How can a small helical protein hold a surface that mixes oily and polar chemistry? This site on the target, a lumazine-binding protein, places aromatic rings and leucines beside histidines, serines and charged groups. A binder has to cover the nonpolar parts while offering partners to the polar groups it takes away from water.

Target sequence: MKALIKTLAATALFAVSTSVMAARDPEIKSGKVSINLSTADFALGHYIAVTTKGQSAGVEQLFATDFKQTIQASHAHTYGRNALVKSLKKQKGEILNCKVNIKIVEKSTDCMIAKIVLTFEHFSMTDLVTLVYADGNWKASRSIHSYN

Starting minibinder, 94 residues: SAEEEFKELIKLLMDVRKNGKPASGTTLNAPEVITKILEIFTSGPKLATRVILESKDPDDEVVRQLRKAIKKAEGDPDELALLAFQTLIKVLQK

Here is the predicted structure of the unmutated complex.
Amino acid sequence: MKALIKTLAATALFAVSTSVMAARDPEIKSGKVSINLSTADFALGHYIAVTTKGQSAGVEQLFATDFKQTIQASHAHTYGRNALVKSLKKQKGEILNCKVNIKIVEKSTDCMIAKIVLTFEHFSMTDLVTLVYADGNWKASRSIHSYN
Amino acid sequence: SAEEEFKELIKLLMDVRKNGKPASGTTLNAPEVITKILEIFTSGPKLATRVILESKDPDDEVVRQLRKAIKKAEGDPDELALLAFQTLIKVLQK
């Protein structure tokens, strides 16, 4: 009786774990939330929400594979997509208390350049972001930060 | 030394948080303090981590938040630099 129960419990645990993983992988859309990136303006809106308001929805989709962010200072320091996406996920729900000013610097069929100025009490940060149409969607391809 | 420079930059950041500007006796402004700290996190993440973890001001909000960033980075130097950047922005908005 105990050996039979042990075997059934182990088999049931393995089958439940396998079924849960399989069901969760195909049916778990929360780990990969789709956002609307069909226009440059939608992509820019999501970029601002992801970078300033702690939105994690769509963060995997928003940044191009070759995305780079440069922090411009005495030396330029450049970071890739995967580090940024990981850091943004770890900051889910974090809302910056700043004034946001946006200016579209350039907009074409396949490219938009926006200037985003975040103003804080004692300094400001300018993000010059390039969005491009690639693989059927608009994505962030480059960001340059500077401080004032 | 680089370690002493970083300790001094952290002190200046505490002053920026409290007073909106670095203490007198420096020519650095707030953006310059921020960018120099970020450069050290990028170029010397082990040194930056050690200085923050061994700080003699463990109750200071800058130190507390940077320790959280170090923990979240899980040893990844690029994530550390990005999390430190976001941390510095957040402590200075308060």

All structures and binding outcomes here are computed, not measured. Each mutant is made from the current lead, initially the starting design, and compared with it. Substitutions are always in the binder.

If we make Val16→Ile, Leu82→Lys and Gln93→Leu, do we lose predicted affinity? Val16 grazes target His122, Leu82 rests on target Tyr79, Ala83 and Leu84, and Gln93 meets target Leu96, Asn97 and Phe120.

Prediction: Yes, affinity falls sharply. The complex cannot be modelled reliably. A charge in the nonpolar seat of Leu82 is a plausible cause, but the three substitutions cannot be separated.

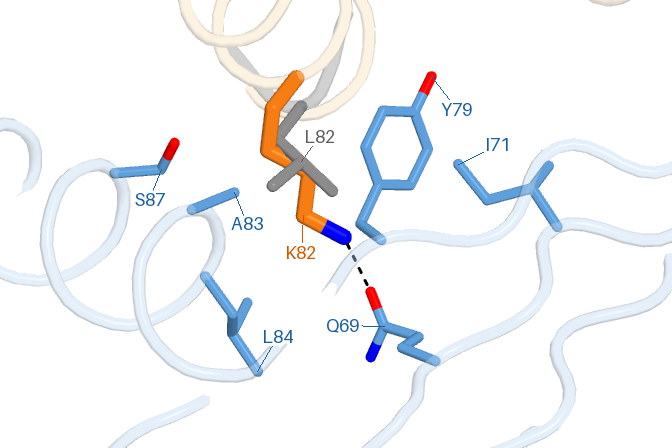
Leu82→Lys, with the old side chain gray, the new one orange, and target residues including Tyr79, Ala83 and Leu84 blue. Here and below, any dashes link polar atoms that lie close in one sampled model; the text counts only contacts that most of the models share.

Is this binder improved by Gly20→Leu, Thr35→Phe and Leu83→Thr? Gly20 brushes target His122, Thr35 lies against target Ala73 and Tyr147, and Leu83 against target Ser87, Lys90 and Gln91.

Prediction: It appears not; binding worsens greatly. No trustworthy arrangement of the two proteins emerges, so crowding by the new phenyl ring is only a guess.

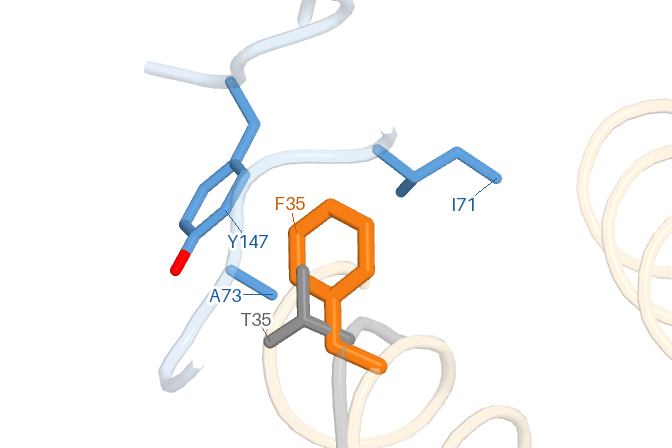
Thr35→Phe beside target Ile71, Ala73 and Tyr147.

Is modelled binding enhanced by Glu39→Asp with Leu83→Lys? Glu39 touches target Ala73 and His77 and hydrogen-bonds to the target backbone at Ser74 and His75. Leu83 covers target Ser87, Lys90 and Gln91.

Prediction: No, it is greatly diminished. The binder's placement is too uncertain to read contacts, though the new lysine might be repelled by target Lys90.

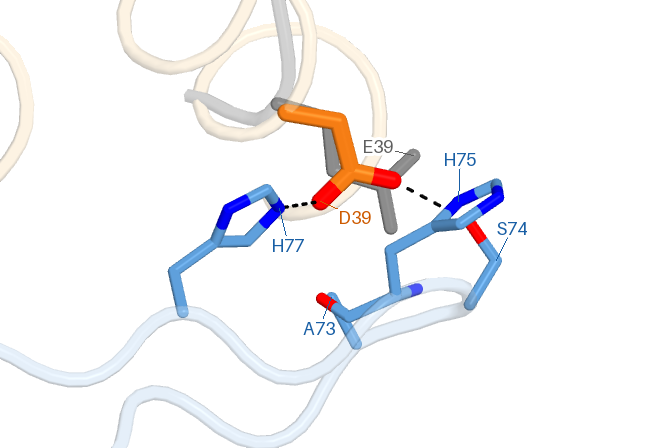
Glu39→Asp with target Ala73, Ser74, His75 and His77.

If we make Glu39→Tyr and Lys72→Trp, do we lose predicted affinity? Glu39 holds the target backbone at Ser74 and His75, while the backbone of Lys72 hydrogen-bonds to target Lys90.

Prediction: Yes, affinity falls. Trp72 keeps its backbone bond and leans on target Lys90. Tyr39 lies against target His75 and His77 without hydrogen bonds, probably a poor exchange beside this polar loop.

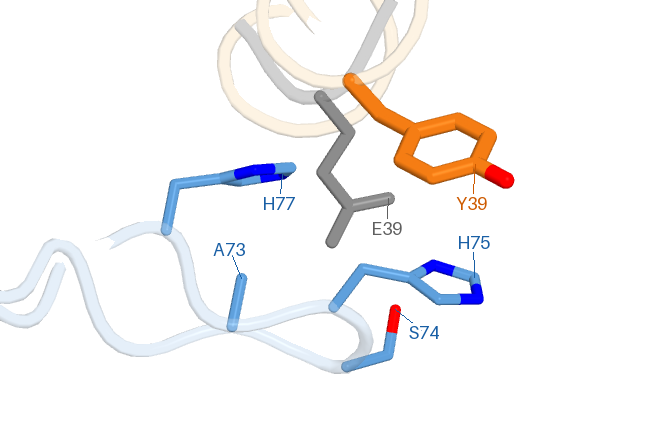
Glu39→Tyr among target Ala73, Ser74, His75 and His77.

Is this binder improved by Leu83→Asn alone? This helix 5 leucine contacts target Ser87, Lys90 and Gln91.

Prediction: It appears not; binding worsens. Asn83 trades that packing for a hydrogen bond to target Ser87. Asparagine has little nonpolar surface and forms helices poorly, and either property may contribute.

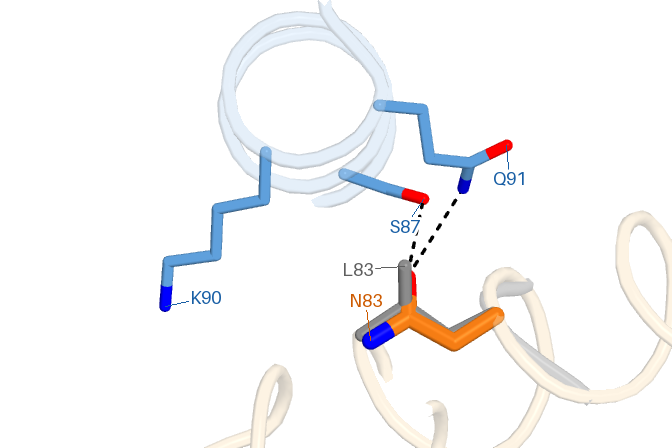
Leu83→Asn facing target Ser87, Lys90 and Gln91.

Is modelled binding enhanced by Glu39→Asp with Gln86→His? Glu39, on helix 2, bonds to the target backbone at Ser74 and His75. Gln86, on helix 5, touches target Gln91.

Prediction: Yes, it is greatly enhanced, and this mutant becomes the current lead. Asp39 hydrogen-bonds to target His77 and to both backbone and side chain of target Ser74. His86 bonds to target Gln91 and Glu94 and touches target Leu96. Either richer network could supply the gain. Since Asp39 is accepted here, Lys83 looks the likelier culprit in the earlier pairing.

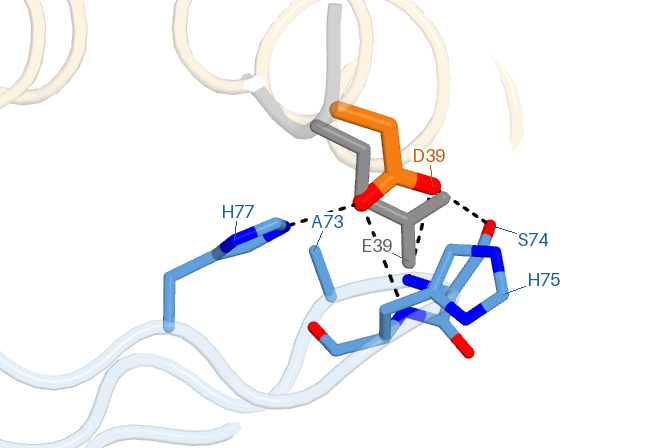
Glu39→Asp near target Ser74, His75 and His77.

If we make Thr35→Gly and Glu79→Arg, do we lose predicted affinity? Thr35 sits against target Ala73 and Tyr147. Glu79 touches target Lys86 and forms a salt bridge with target Lys90.

Prediction: Yes, affinity falls steeply. Gly35 hardly reaches the target, and Arg79 loses the bridge while bringing positive charge near target Lys86. Lost packing and repulsion may both matter.

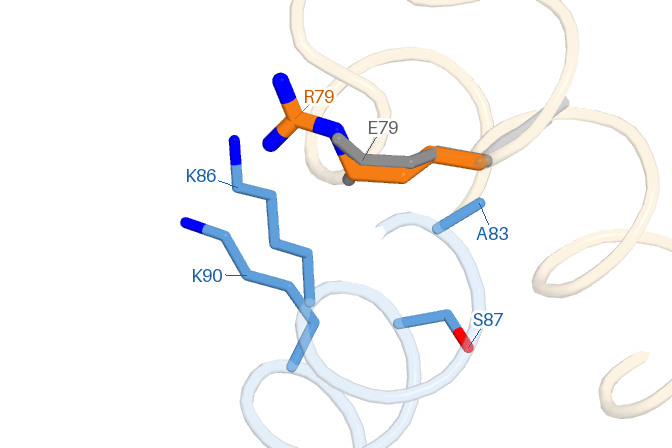
Glu79→Arg opposite target Lys86, Ser87 and Lys90.

Is this binder improved by Pro31→Leu, Leu38→Met and Asp78→Tyr? Pro31 meets target Phe123 and Asn148, Leu38 meets target Ile71, and Asp78 meets target Tyr79.

Prediction: It appears not; binding is much worse. Leu31 adds target Tyr147 and Tyr78 stays on target Tyr79, but Met38 finds no lasting partner. Binder Leu92 and Gln93 lose target Phe123 and Phe120, respectively, suggesting that the substitutions disturb how helix 5 sits.

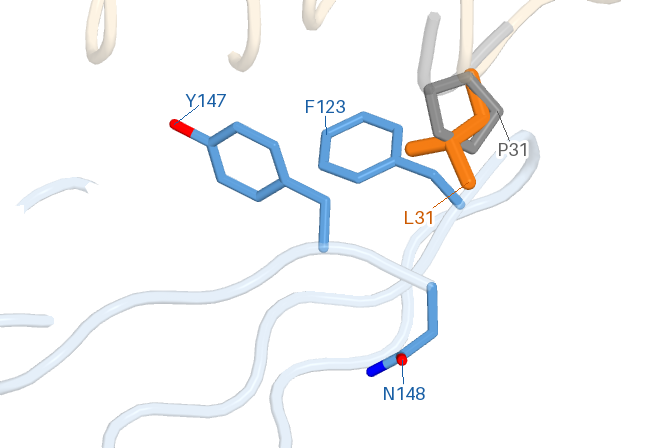
Pro31→Leu beside target Phe123, Tyr147 and Asn148.

Is modelled binding enhanced by Thr42→Ser with Ala81→Trp? Thr42 rests on target His77, and Ala81 on target Tyr79.

Prediction: No, it is strongly diminished. Ser42 hydrogen-bonds to target His77, and Trp81 spreads over target Ile71, His77 and Tyr79. However, binder Asp39 loses its bond to the target backbone, and binder Gln93 leaves target Phe120. The large indole may wedge the surfaces apart.

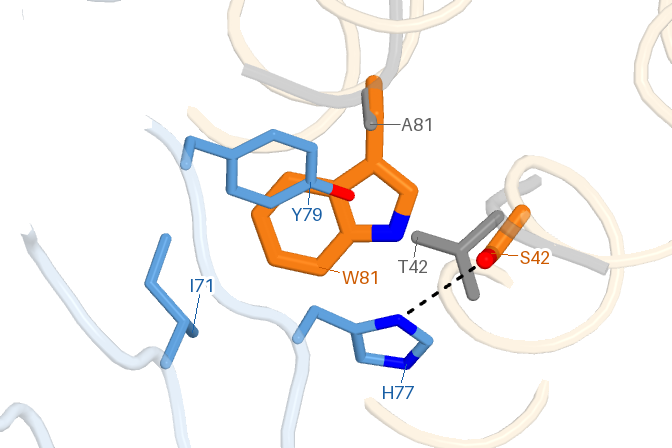
Ala81→Trp and Thr42→Ser with target Ile71, His77 and Tyr79.

If we make Thr42→Ala and His86→Lys, do we lose predicted affinity? Thr42 touches target His77, while His86 bonds to target Gln91 and Glu94 and touches target Leu96.

Prediction: No, affinity is roughly kept, and the current lead stays. Ala42 still touches target His77. Binder Lys86 retains target Gln91 and Leu96 and bonds to the backbone of target Thr51, perhaps offsetting the lost bond to target Glu94.

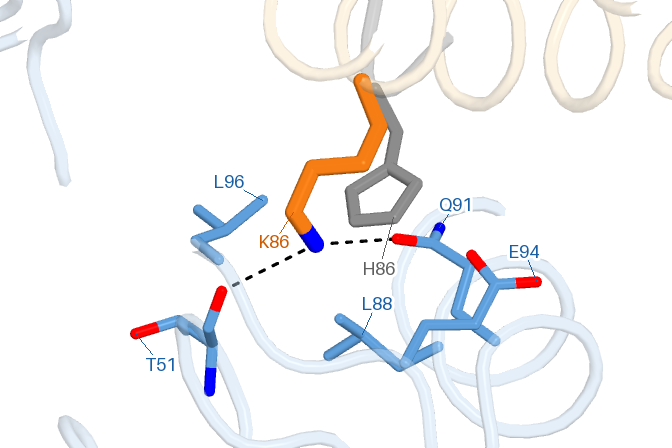
His86→Lys among target Thr51, Gln91, Glu94 and Leu96.

Is this binder improved by Leu83→Phe, Phe85→Pro and Lys94→Arg? Leu83 contacts target Ser87, Lys90 and Gln91, Phe85 covers target Ile71, His145 and Tyr147, and the terminal Lys94 skims target Glu121.

Prediction: It appears not; binding worsens. Phe83 keeps the same partners, Pro85 makes only faint contact, and Arg94 makes none that persists. Proline lacks a backbone NH and may distort helix 5.

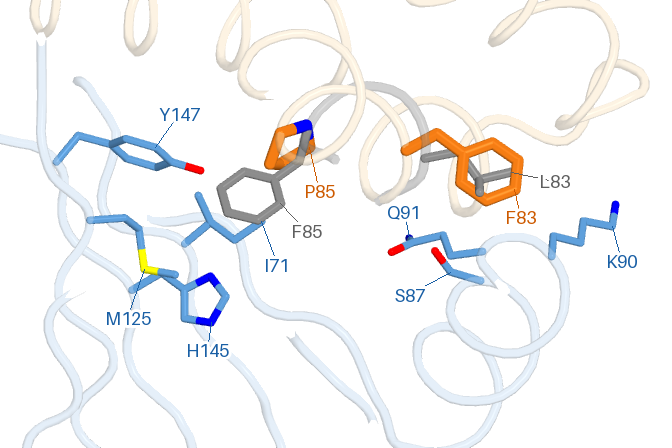
Leu83→Phe and Phe85→Pro with target Ile71, Ser87, Lys90 and Tyr147.

Is modelled binding enhanced by Phe85→Val alone? The ring lies across Ile71, His145 and Tyr147 on the target's strands.

Prediction: Yes, it is enhanced, and Val85 joins the current lead. Valine only grazes target Tyr147, so its own contacts do not explain the gain. Binder Ala30 and Leu38 now reach target His122 and His77, respectively, so removing the ring may let helix 2 settle closer.

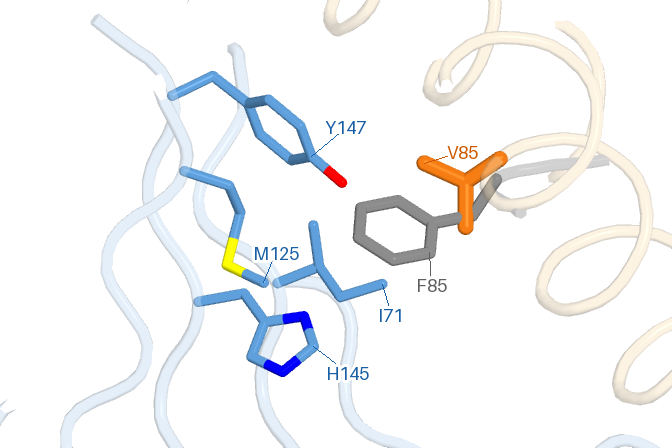
Phe85→Val facing target Ile71, Met125, His145 and Tyr147.

If we make Leu82→Thr, Lys90→Asn and Leu92→Met, do we lose predicted affinity? Leu82 nestles among target Tyr79, Ala83, Leu84 and Ser87. Binder Lys90 forms a salt bridge with target Glu94, and Leu92 touches target Phe123.

Prediction: Yes, affinity falls a long way. Thr82 keeps target Tyr79 and bonds to target Ser87 but loses the other packing. Asn90 replaces the salt bridge with a hydrogen bond, and Met92 keeps its partner. Both mutants lacking Leu82 fare badly, which suggests, without proving, that its nonpolar bulk matters.

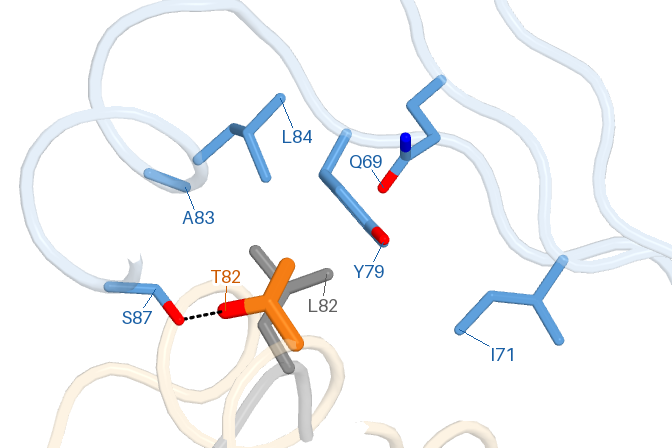
Leu82→Thr among target Tyr79, Ala83, Leu84 and Ser87.

Is this binder improved by Lys90→Tyr and Gln93→Tyr? Binder Lys90 pairs with target Glu94. Gln93, in the tail, bonds to the backbone of target Asn97 and touches target Phe120.

Prediction: It appears not; binding worsens. Tyr90 lies along target Glu94 to Leu96, and Tyr93 along target Phe120 to Phe123. The salt bridge disappears, and binder Ile89 and Leu92 lose packing, so the rings may gain contacts at their neighbours' expense.

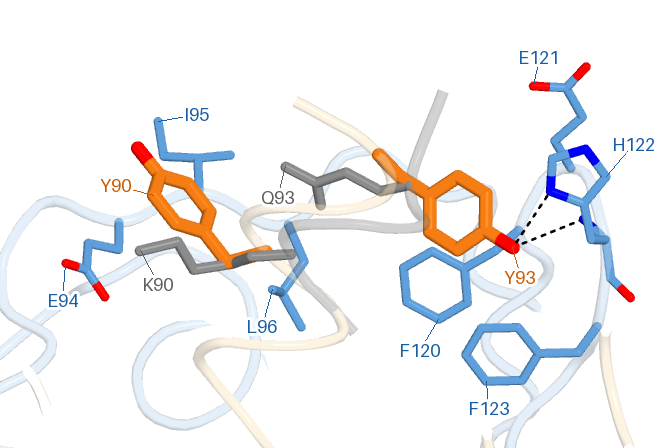
Gln93→Tyr and Lys90→Tyr with target Glu94, Leu96, Phe120 and His122.

Is modelled binding enhanced by Asp39→Gln? Asp39 hydrogen-bonds to target Ser74 and His77.

Prediction: No, it is diminished. Gln39 merely brushes that stretch of the target and makes none of those bonds. A short carboxylate probably fits these donors better than a longer, neutral amide.

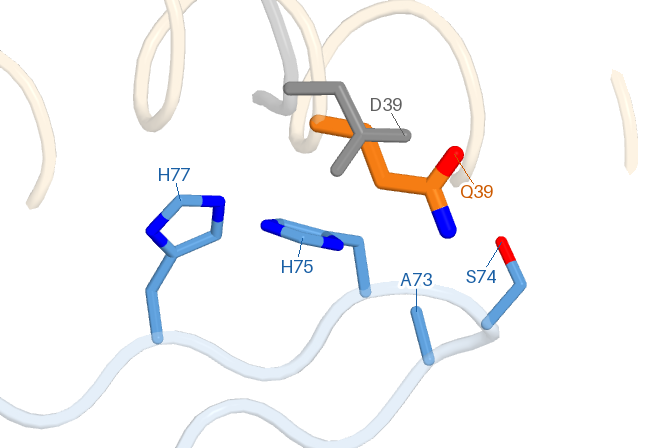
Asp39→Gln beside target Ala73, Ser74, His75 and His77.

If we make Thr42→Ala, Val85→Glu and Gln93→Glu, do we lose predicted affinity? Thr42 touches target His77 and bonds to target Tyr79, Val85 grazes target Tyr147, and Gln93 engages target Asn97 and Phe120.

Prediction: No, we gain it, and all three enter the current lead. Glu85 lies against target Ile71, His145 and Tyr147 and hydrogen-bonds to the last two. Ala42 keeps target His77, and Glu93 preserves the glutamine's contacts. Giving those two polar rings a partner is an attractive explanation, although no mutant isolates Glu85.

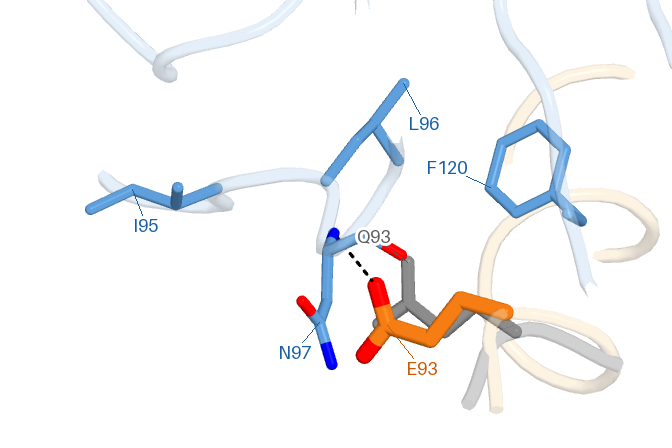
Gln93→Glu near target Leu96, Asn97 and Phe120.

Is this binder improved by Lys72→Phe? This helix 4 lysine touches and hydrogen-bonds to target Lys90 and forms a salt bridge with target Glu94.

Prediction: It appears not; little changes, and the current lead stays. Phe72 keeps the packing and its own backbone bond to target Lys90. The lost salt bridge may be worth little, as is common where water competes.

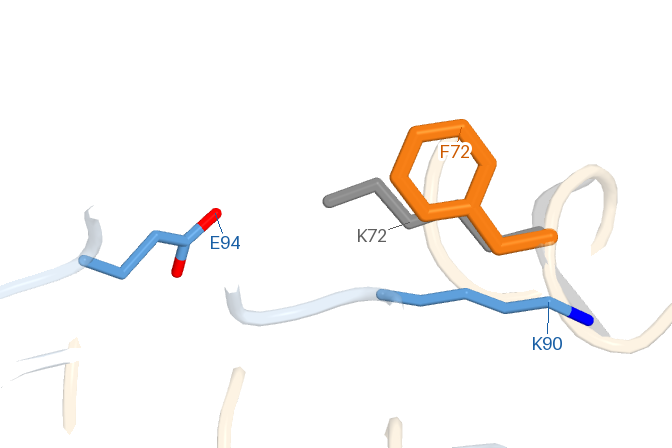
Lys72→Phe beside target Lys90 and Glu94.

Is modelled binding enhanced by Leu83→Thr with Ile89→Leu? Leu83 touches target Ser87 and Lys90, and Ile89 sits among target Leu96, Phe120, Phe123 and Tyr147.

Prediction: No, it is essentially unaltered, and neither substitution is kept. Thr83 bonds to target Ser87, and Leu89 fills the same nonpolar cluster. Tolerance of Thr83 here points toward Leu20 or Phe35 as the trouble in the earlier mutant containing all three.

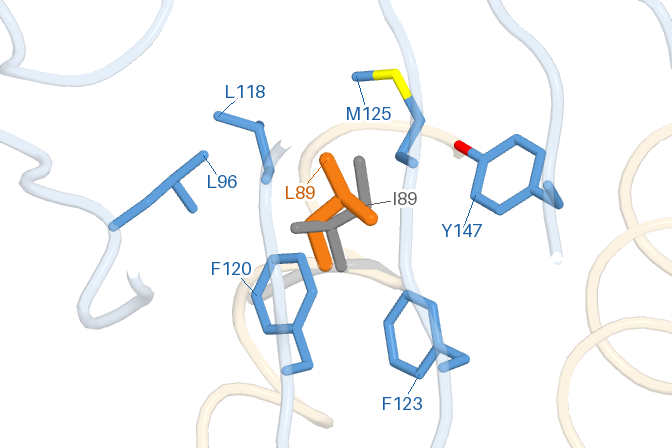
Ile89→Leu among target Leu96, Phe120, Phe123 and Tyr147.

The best design overall carries Glu39→Asp, Thr42→Ala, Phe85→Glu, Gln86→His and Gln93→Glu. It is predicted to bind far better than the start, with a confidently modelled interface.

Final sequence: SAEEEFKELIKLLMDVRKNGKPASGTTLNAPEVITKILDIFASGPKLATRVILESKDPDDEVVRQLRKAIKKAEGDPDELALLAEHTLIKVLEK

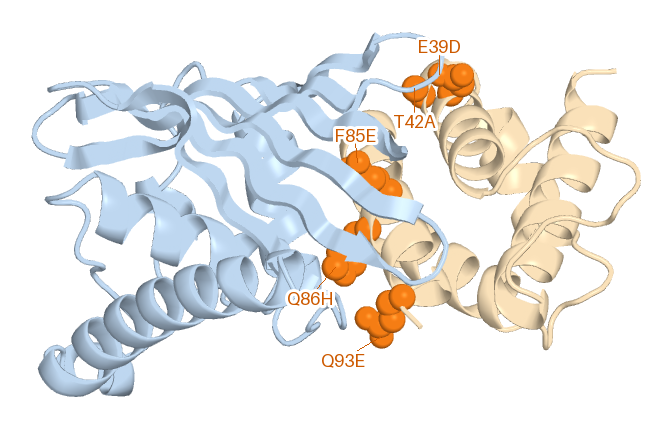
The final complex, with the target pale blue, the binder pale orange, and side chains that differ from the start as orange spheres.

The predictions favor an interface carried by binder helices 2 and 5. On the nonpolar side, they favor Leu82 against target Tyr79 and Leu84, and isoleucine or leucine at binder position 89 in the aromatic cluster, with binder Pro31, Ile34 and Leu92 around target Phe123. On the polar side, they favor Asp39 for target Ser74 and His77, Glu85 for target His145 and Tyr147, histidine or lysine at position 86 for target Gln91, and an acid at position 79 facing the target's lysines. Small residues appear to suit binder positions 42 and 81, and glutamine or glutamate at 93 holds the target backbone.

The predictions disfavor positive charge at binder positions 79, 82 and 83, asparagine at 83, glutamine at 39, glycine at 35 and proline at 85. They also caution against large rings at 35, 39, 81, 90 and 93, even where these add contacts. Many of these preferences come from combined substitutions, so they are firmest at positions 39, 83 and 85, where single changes support them.